# Shaping a nanobody interface against a tail protein

The starting design is a nanobody that lies against a largely helical surface of its target, a tail protein.

Target sequence: MKINAKNYFKIDKTADVTPTNNIIRLATKVQIGMLESQDTEKEITELDAMKDGLELQDDMADFVQRVMRYTDKQMNTINDTVSIDKFGEGVGYLIMRLNGISDADIKLSEQKQRKAIEDSKASK

Starting nanobody: QLQLVESGGGLVQAGGSMRLSCAASGSISNYLVGWHRQAPGKQRELVAAIVFEPTYYDDSVKGRFTISRDNTKNTVYLQMNSLKVEDTAVYYCARLDVYWRLRAYWGQGTQVTVSS

Predicted structure:
């Protein structure tokens, strides 16, 4: 499949991506890490939380680089210029595309989610 | 706000079966959903996860537990067969929202107790 993530990482490159076993395993690891990093009932030291966070960031960067085949220089630019929030949105985008979701469907889902949040705020 | 509600827990004899449900107030079709469990004296751990198809099973449950989804009901299931006393735990479903702020949402849990 062809993927271009310039809207997230500011690099205009189309990658021809095959969802190999290693890519899917890394996508799964990243998603589990994101889920567990937000487990407020997990009792760990502040130092362990910082180490887990750095590991997750490294896994996400590795995932992005493997999927898009960005060079080390391109990854350095991304790491220096893309906000943490936008980087995470880019990771989510790649995961959805790897699962066969189209750009149009991703955009529609994002619009529906934003509208639901806005309606929830307006009812208050 | 997105809400996740677990149901289906209770008491079951070892060797028995039970199905847990996780109902969401919004669509789950584009998100990772995980079942976690917390046994007495242990930390909460991932048991199974699904996106469109199952993507993870812990080795301790592989072949016995099956995660599945019904997108028309916005519900994810955990079918638990050949239950063991060691499966006794509070089971939580969780969802990662990758579209907006990358938030995780956790349910409040359902108790599963396996007696010998």

All structures and binding effects here are computed predictions, with no experiment behind them. Residues are numbered sequentially along each chain, not by an antibody scheme.

The nanobody's third binding loop, CDR3, spans the target helix carrying Q31, M34, L35 and Q38 and the helical surface around M96 and I106. CDR1 and CDR2 meet target I101, while framework residue R44 forms a salt bridge with target D39. Each variant is compared with its parent, the best design so far.

## The loops along the target helices

The first variant combines L to I at position 32 with R to Y at position 101. L32, in CDR1, rests on target Q31, whereas R101, in CDR3, has no consistent partner. Predicted affinity is lower. The variant cannot be placed reliably on the target, so contacts do not show which edit is responsible.

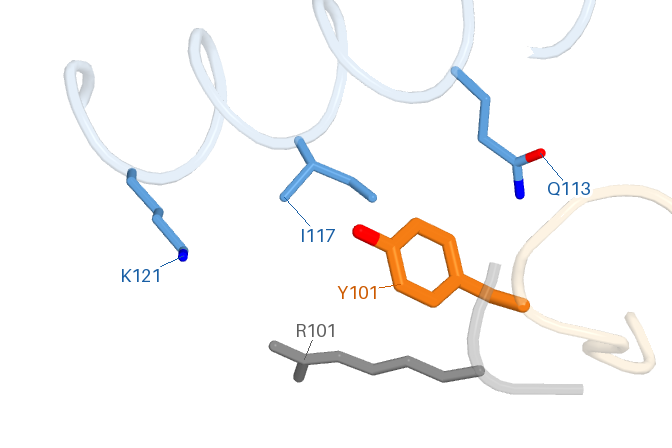
R to Y at position 101 near target Q113, I117 and K121, with the old side chain gray, the new one orange and target residues blue. The close-ups each come from a single predicted structure, whose polar contacts are dashed; the description keeps to bonds found in a majority of the models.

Next, V to Q at position 51 accompanies A to T at position 104. V51, in CDR2, only grazes target Q31 and N99. A104, in CDR3, sits against target L35 and Q38, and its backbone hydrogen-bonds to the latter. The pair lowers predicted affinity and leaves the binding geometry uncertain. Branched threonine may crowd the helix, although the glutamine could also contribute.

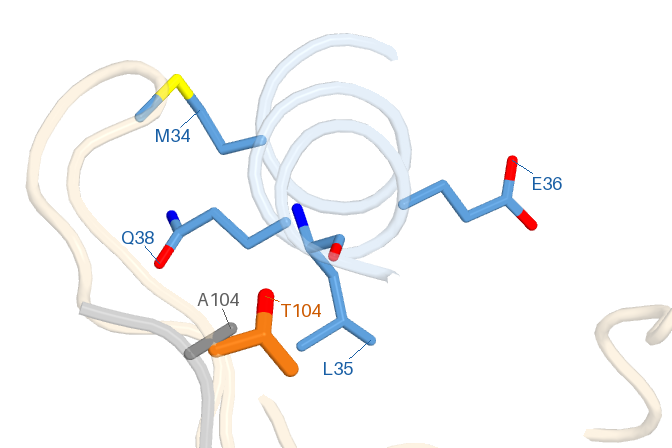
A to T at position 104 beside target L35 and Q38, with the variant laid onto the parent's pose.

Another variant makes R to K at position 103 and A to L at position 104. R103 brushes target Q38, next to the alanine's contact with that helix. Affinity is predicted to be lower, and no dependable arrangement emerges. Since lysine preserves the charge, leucine's bulk is a plausible cause, though it is not tested alone.

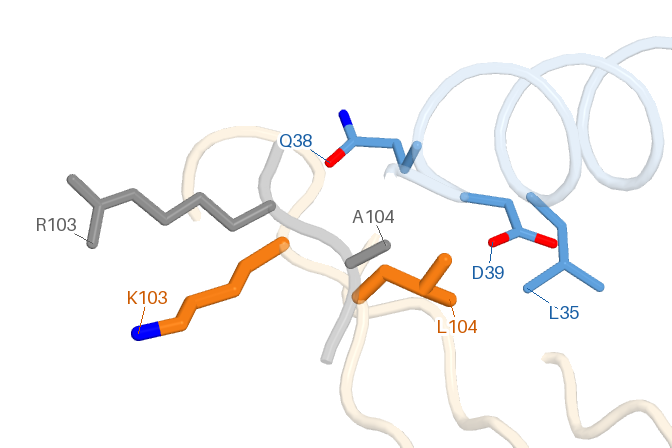
R to K at position 103 and A to L at position 104, with target L35, Q38 and D39.

The same two residues beside target Q38 now receive R to H at position 103 and A to L at position 104. Again the computed affinity is lower and the placement unresolved. The shared leucine adds to the suspicion that there is little room against the helix.

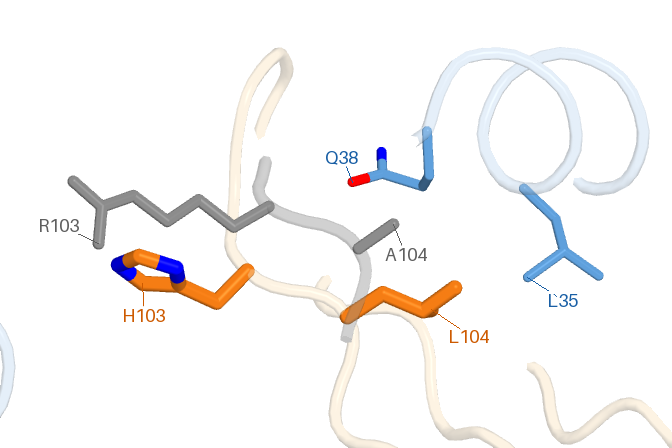
R to H at position 103 and A to L at position 104, with target L35 and Q38.

A single edit, L to V at position 96, alters a CDR3 residue that lies across target Q31, M34 and L35. Predicted affinity falls, with no trustworthy structure to inspect. Valine is still hydrophobic, but it is shorter and may fail to span this patch.

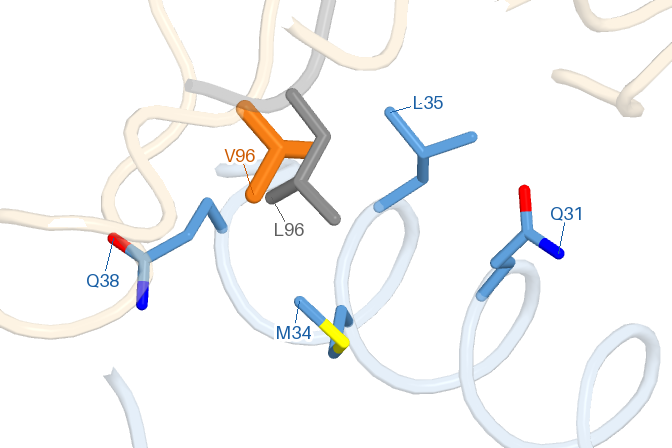
L to V at position 96, facing target Q31, M34, L35 and Q38.

L to N at position 96 changes the same contact, together with R to Q at position 103, on the fringe of target Q38. This variant has lower modelled affinity and no well-defined pose. A polar amide probably suits target M34 and L35 poorly, but its effect cannot be separated from the loss of arginine.

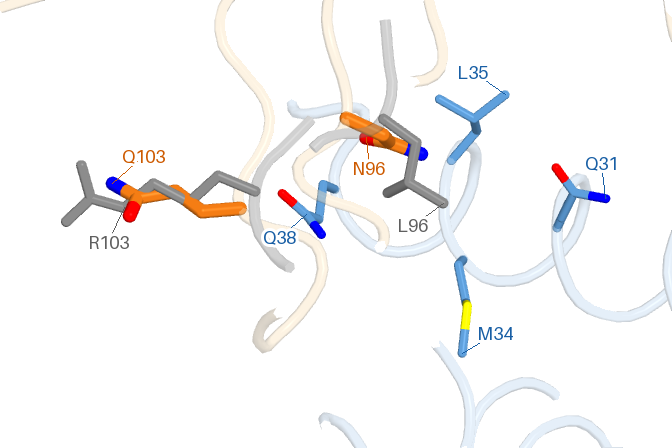
L to N at position 96 and R to Q at position 103, with target Q31, M34, L35 and Q38.

## The middle of CDR3

Y to R at position 99 replaces a ring that touches target M96, I106, S109 and E110. Predicted affinity is lower, so the starting design remains the parent. The new contacts are uncertain, but a flexible, charged side chain may cover methionine and isoleucine less well than a ring does.

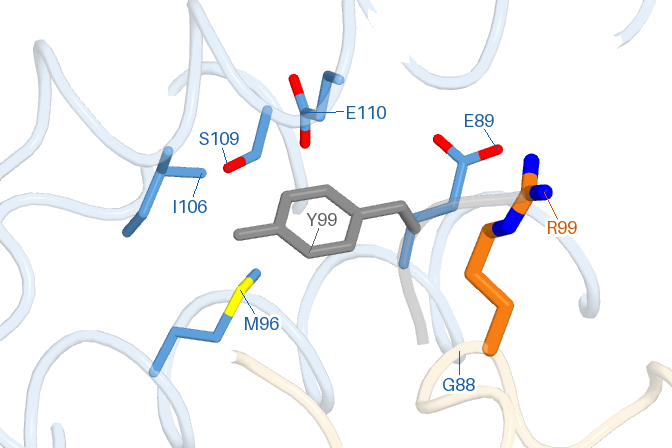
Y to R at position 99 near target M96, I106 and E110, with the variant laid onto the parent's pose.

Y to F at position 99 removes that ring's hydroxyl, while L to F at position 102 enlarges a residue touching target M34 and G88. Predicted affinity is higher, and both edits are carried forward. F99 keeps target M96, I106 and S109 and exchanges E110 for I101. F102 adds target V91, G92 and I95 to the leucine's contacts, although binder A104 loses target L35. Broader hydrophobic packing may explain the gain, but neither edit can be credited alone.

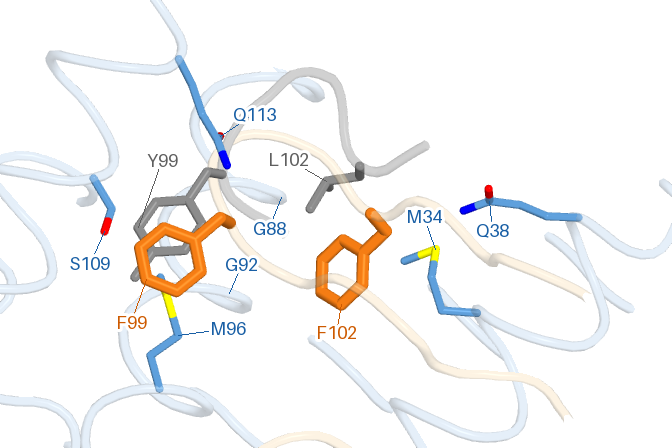
Y to F at position 99 and L to F at position 102, with target M34, G88, G92 and M96.

W to P at position 100 replaces a tryptophan that leans on target I117. The result is much higher predicted affinity, and this variant becomes the parent. Proline itself only skims target E89 and Q113, but its neighbors adjust. Binder V98 gains target Q31 and G92, F99 reaches target Y8 while leaving I101 and S109, and F102 gives up target G92. Because proline restricts the backbone, it may favor a loop shape that seats the adjacent side chains better.

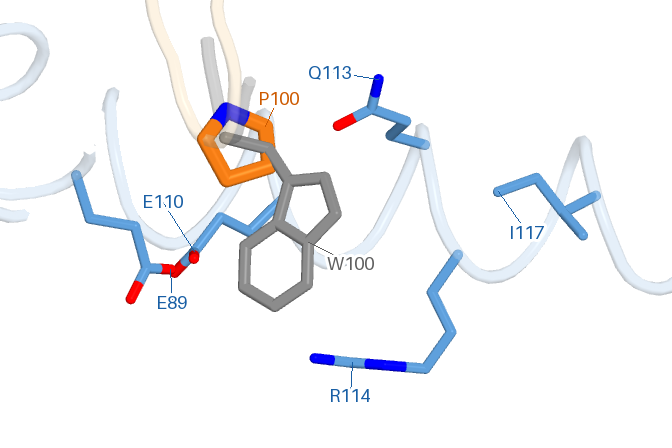
W to P at position 100, with target E89, Q113 and I117.

In this parent, F to R at position 99 replaces a ring surrounded by target Y8, G92, Y93, M96, I106 and E110. Computed affinity is far lower. Arginine makes a salt bridge with target E110 and a hydrogen bond to the backbone of E89, but loses Y93 and I106. The new polar bonds apparently do not repay the lost ring packing.

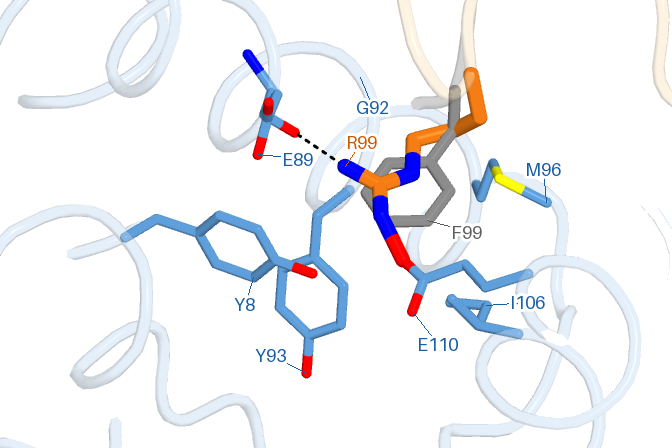
F to R at position 99 among target Y8, E89, Y93, I106 and E110.

## CDR2 and the base of CDR3

F to Y at position 52 is paired with L to F at position 96. In the parent, F52 contacts target I24, L98 and N99, and L96 covers target Q31, M34 and L35. Predicted affinity drops sharply. The nanobody docks differently, with Y52 on target L108 and K112 and F96 on target M96 and I101. One or both larger side chains may not fit the original sites.

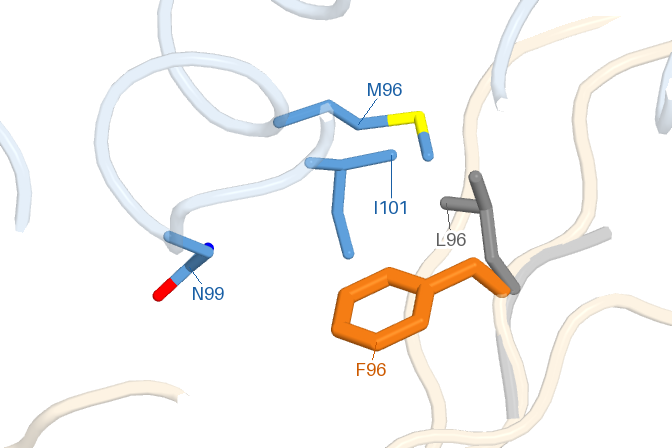
L to F at position 96 near target M96, N99 and I101, with the parent laid onto the new pose.

A to N at position 104 changes only the alanine resting against target Q38. Predicted affinity is much lower, and the complex has no reliable geometry. This isolates position 104 as sensitive. Taken with the threonine and leucine variants, it suggests a limit on size, whether the side chain is polar or not.

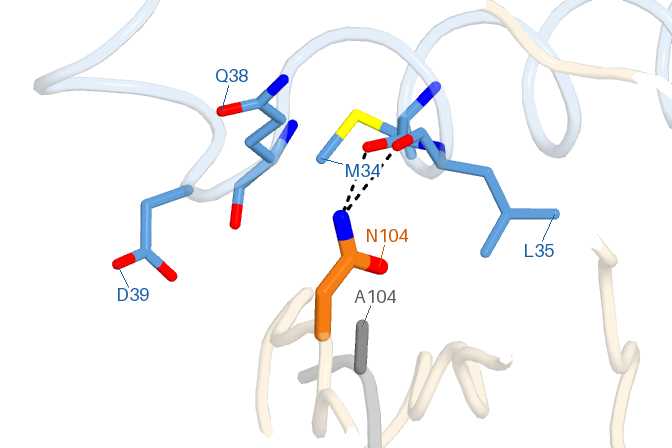
A to N at position 104, with target M34, L35, Q38 and D39.

In CDR2, Y to M at position 56 replaces a ring lying on target I32. Affinity is predicted to be lower. Methionine keeps that contact and adds target T28, so the contacts alone do not explain the decline.

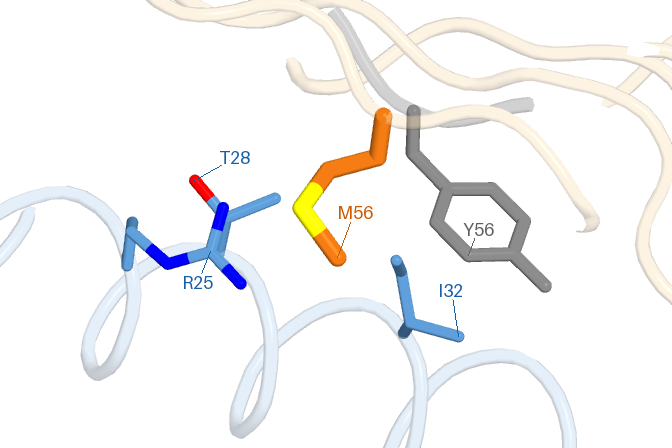
Y to M at position 56, with target R25, T28 and I32.

## CDR3 around target I95 and M96

V to D at position 98 comes with F to T at position 99. V98 nestles against target Q31, G92, I95 and M96, and F99 fills the neighboring site that includes target Y8 and I106. Modelled affinity is far lower. The nanobody shifts, and both new residues make only glancing contact around target M96 and S109. Placing a charge by a hydrophobic surface and removing a ring could each be costly.

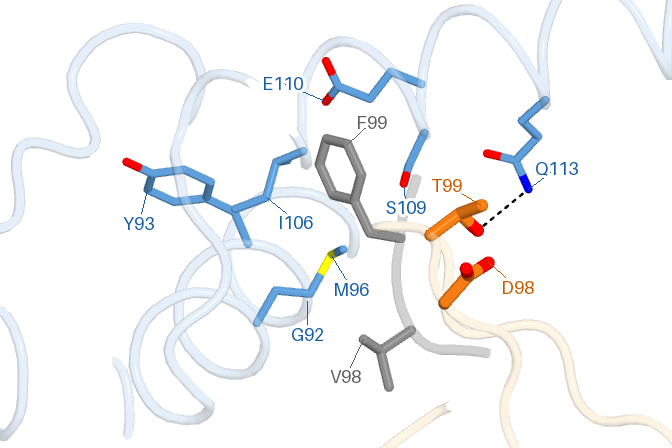
V to D at position 98 and F to T at position 99, with target G92, M96, S109 and Q113.

F to K at position 102 replaces the ring touching target M34, V91 and I95. Predicted affinity is essentially unchanged, and the parent is retained. Lysine lies along target M34 and Q38 and hydrogen-bonds to S37. Its hydrocarbon stem and polar tip seem to offer an alternative fit, so a ring is probably not required here.

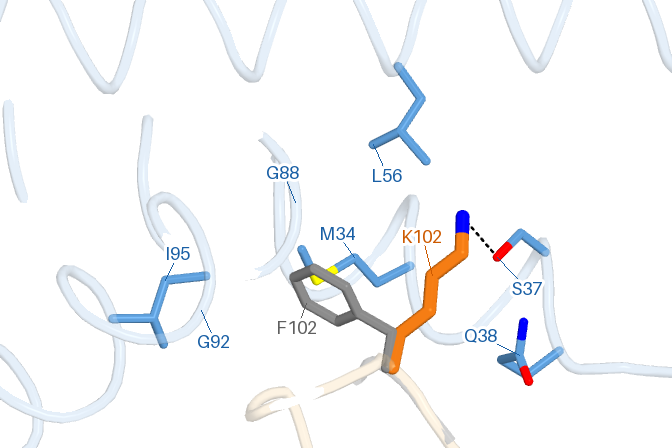
F to K at position 102, with target M34, S37, Q38 and I95.

V to N at position 98 and F to N at position 99 put neutral amides in place of the pair covering target G92 and M96. The predicted affinity is much lower, with no credible pose. Since no charge is introduced, losing hydrophobic surface from this pair may be enough to disrupt the fit.

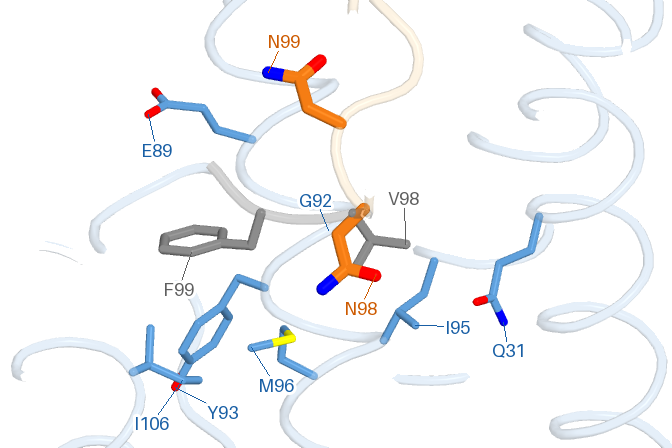
V to N at position 98 and F to N at position 99 near target G92, I95 and M96, with the variant laid onto the parent's pose.

## The outer loops and the CDR3 tip

F to L at position 52 is combined with P to K at position 100. The phenylalanine meets target I24, L98 and N99, while the proline lightly touches target E89 and Q113. Predicted affinity falls steeply. In a shifted pose, L52 moves to target G100 and I101, K100 reaches target I117, and binder L96 and V98 both leave target Q31. Reduced CDR2 packing, a looser CDR3 or both may be responsible.

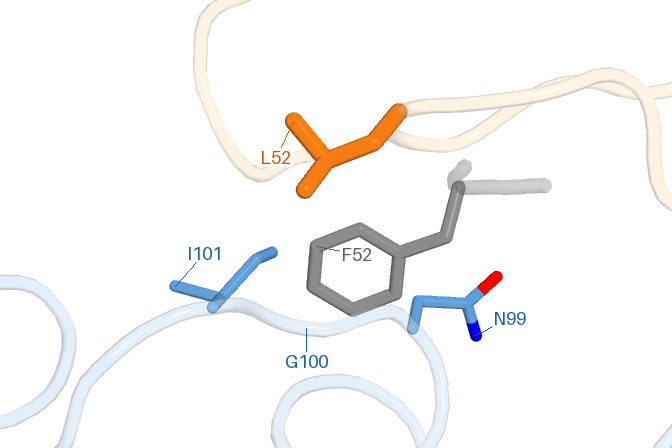
F to L at position 52 near target N99, G100 and I101, with the parent laid onto the new pose.

P to N at position 54 changes a CDR2 residue that hardly reaches target I24, and F to Y at position 99 adds a hydroxyl to the ring beside target Y8 and E110. Computed affinity is higher, and both edits pass into the parent. N54 remains peripheral. Y99 keeps the ring's packing, adds target E89 and hydrogen-bonds to Y8 and E110. Those bonds are a plausible source of the gain, although the asparagine may contribute. The starting tyrosine lacks them, which suggests that the hydroxyl's value depends on how the loop holds it.

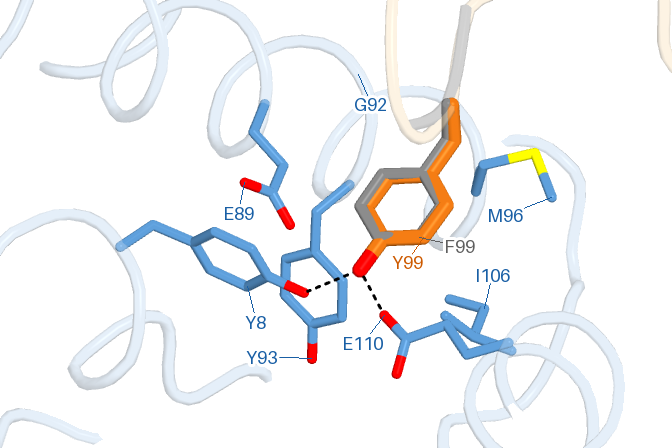
F to Y at position 99 among target Y8, E89, Y93, M96 and E110.

N to R at position 30 alters a CDR1 contact with target N99 and I101, alongside P to Y at position 100, near target E89 and Q113. Predicted affinity is far lower. R30 retains only target I101. Y100 spreads over target E89, E110, Q113, R114 and I117, but binder Y99 loses both its packing and its hydrogen bond with target Y8, and V98 loses target I95. The added contacts may come at the expense of better ones, though the two edits are not separated.

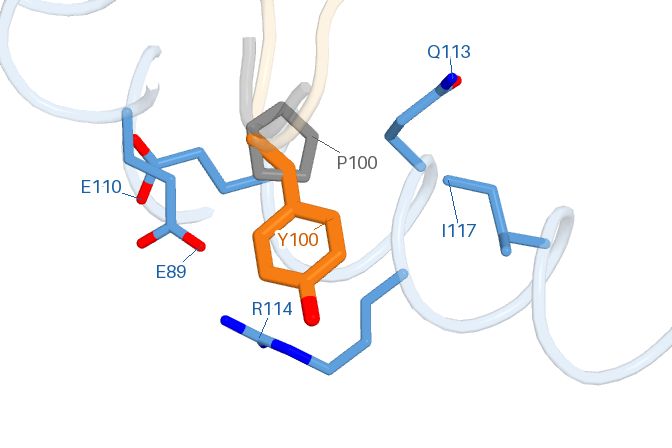
P to Y at position 100, with target E89, E110, Q113, R114 and I117.

## The whole interface

The best design differs from the start by P to N at position 54, W to P at position 100 and L to F at position 102, with position 99 back at tyrosine. Its predicted affinity is much higher than the starting design's, and its interface is modelled with confidence.

Best design: QLQLVESGGGLVQAGGSMRLSCAASGSISNYLVGWHRQAPGKQRELVAAIVFENTYYDDSVKGRFTISRDNTKNTVYLQMNSLKVEDTAVYYCARLDVYPRFRAYWGQGTQVTVSS

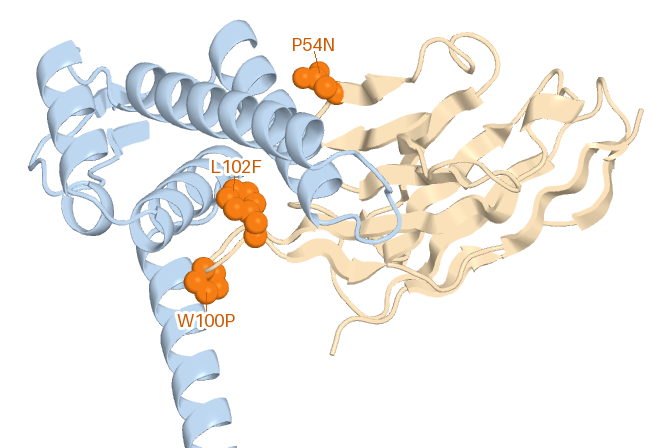
The whole final complex, with the target pale blue, the binder pale orange and side chains that differ from the start as orange spheres.

The predictions favor an interface carried by CDR3: leucine at 96 against target M34 and L35, a compact hydrophobic residue at 98 against target I95 and M96, and an aromatic ring at 99, where tyrosine can bond to target Y8 and E110. Proline at 100 gives the clearest single gain, probably through loop shape. Position 102 accepts phenylalanine or lysine, both of which reach target M34, while 104 does best as alanine. Around this core, the favored design keeps aromatic residues at 52 and 56 and the salt bridge from binder R44 to target D39.

The predictions argue against enlarging 104, shortening 96, placing arginine at 99 or making 98 and 99 both small and polar. They also discourage long side chains at 100, whose extra reach toward target I117 appears to be worth less than keeping the neighboring residues well seated.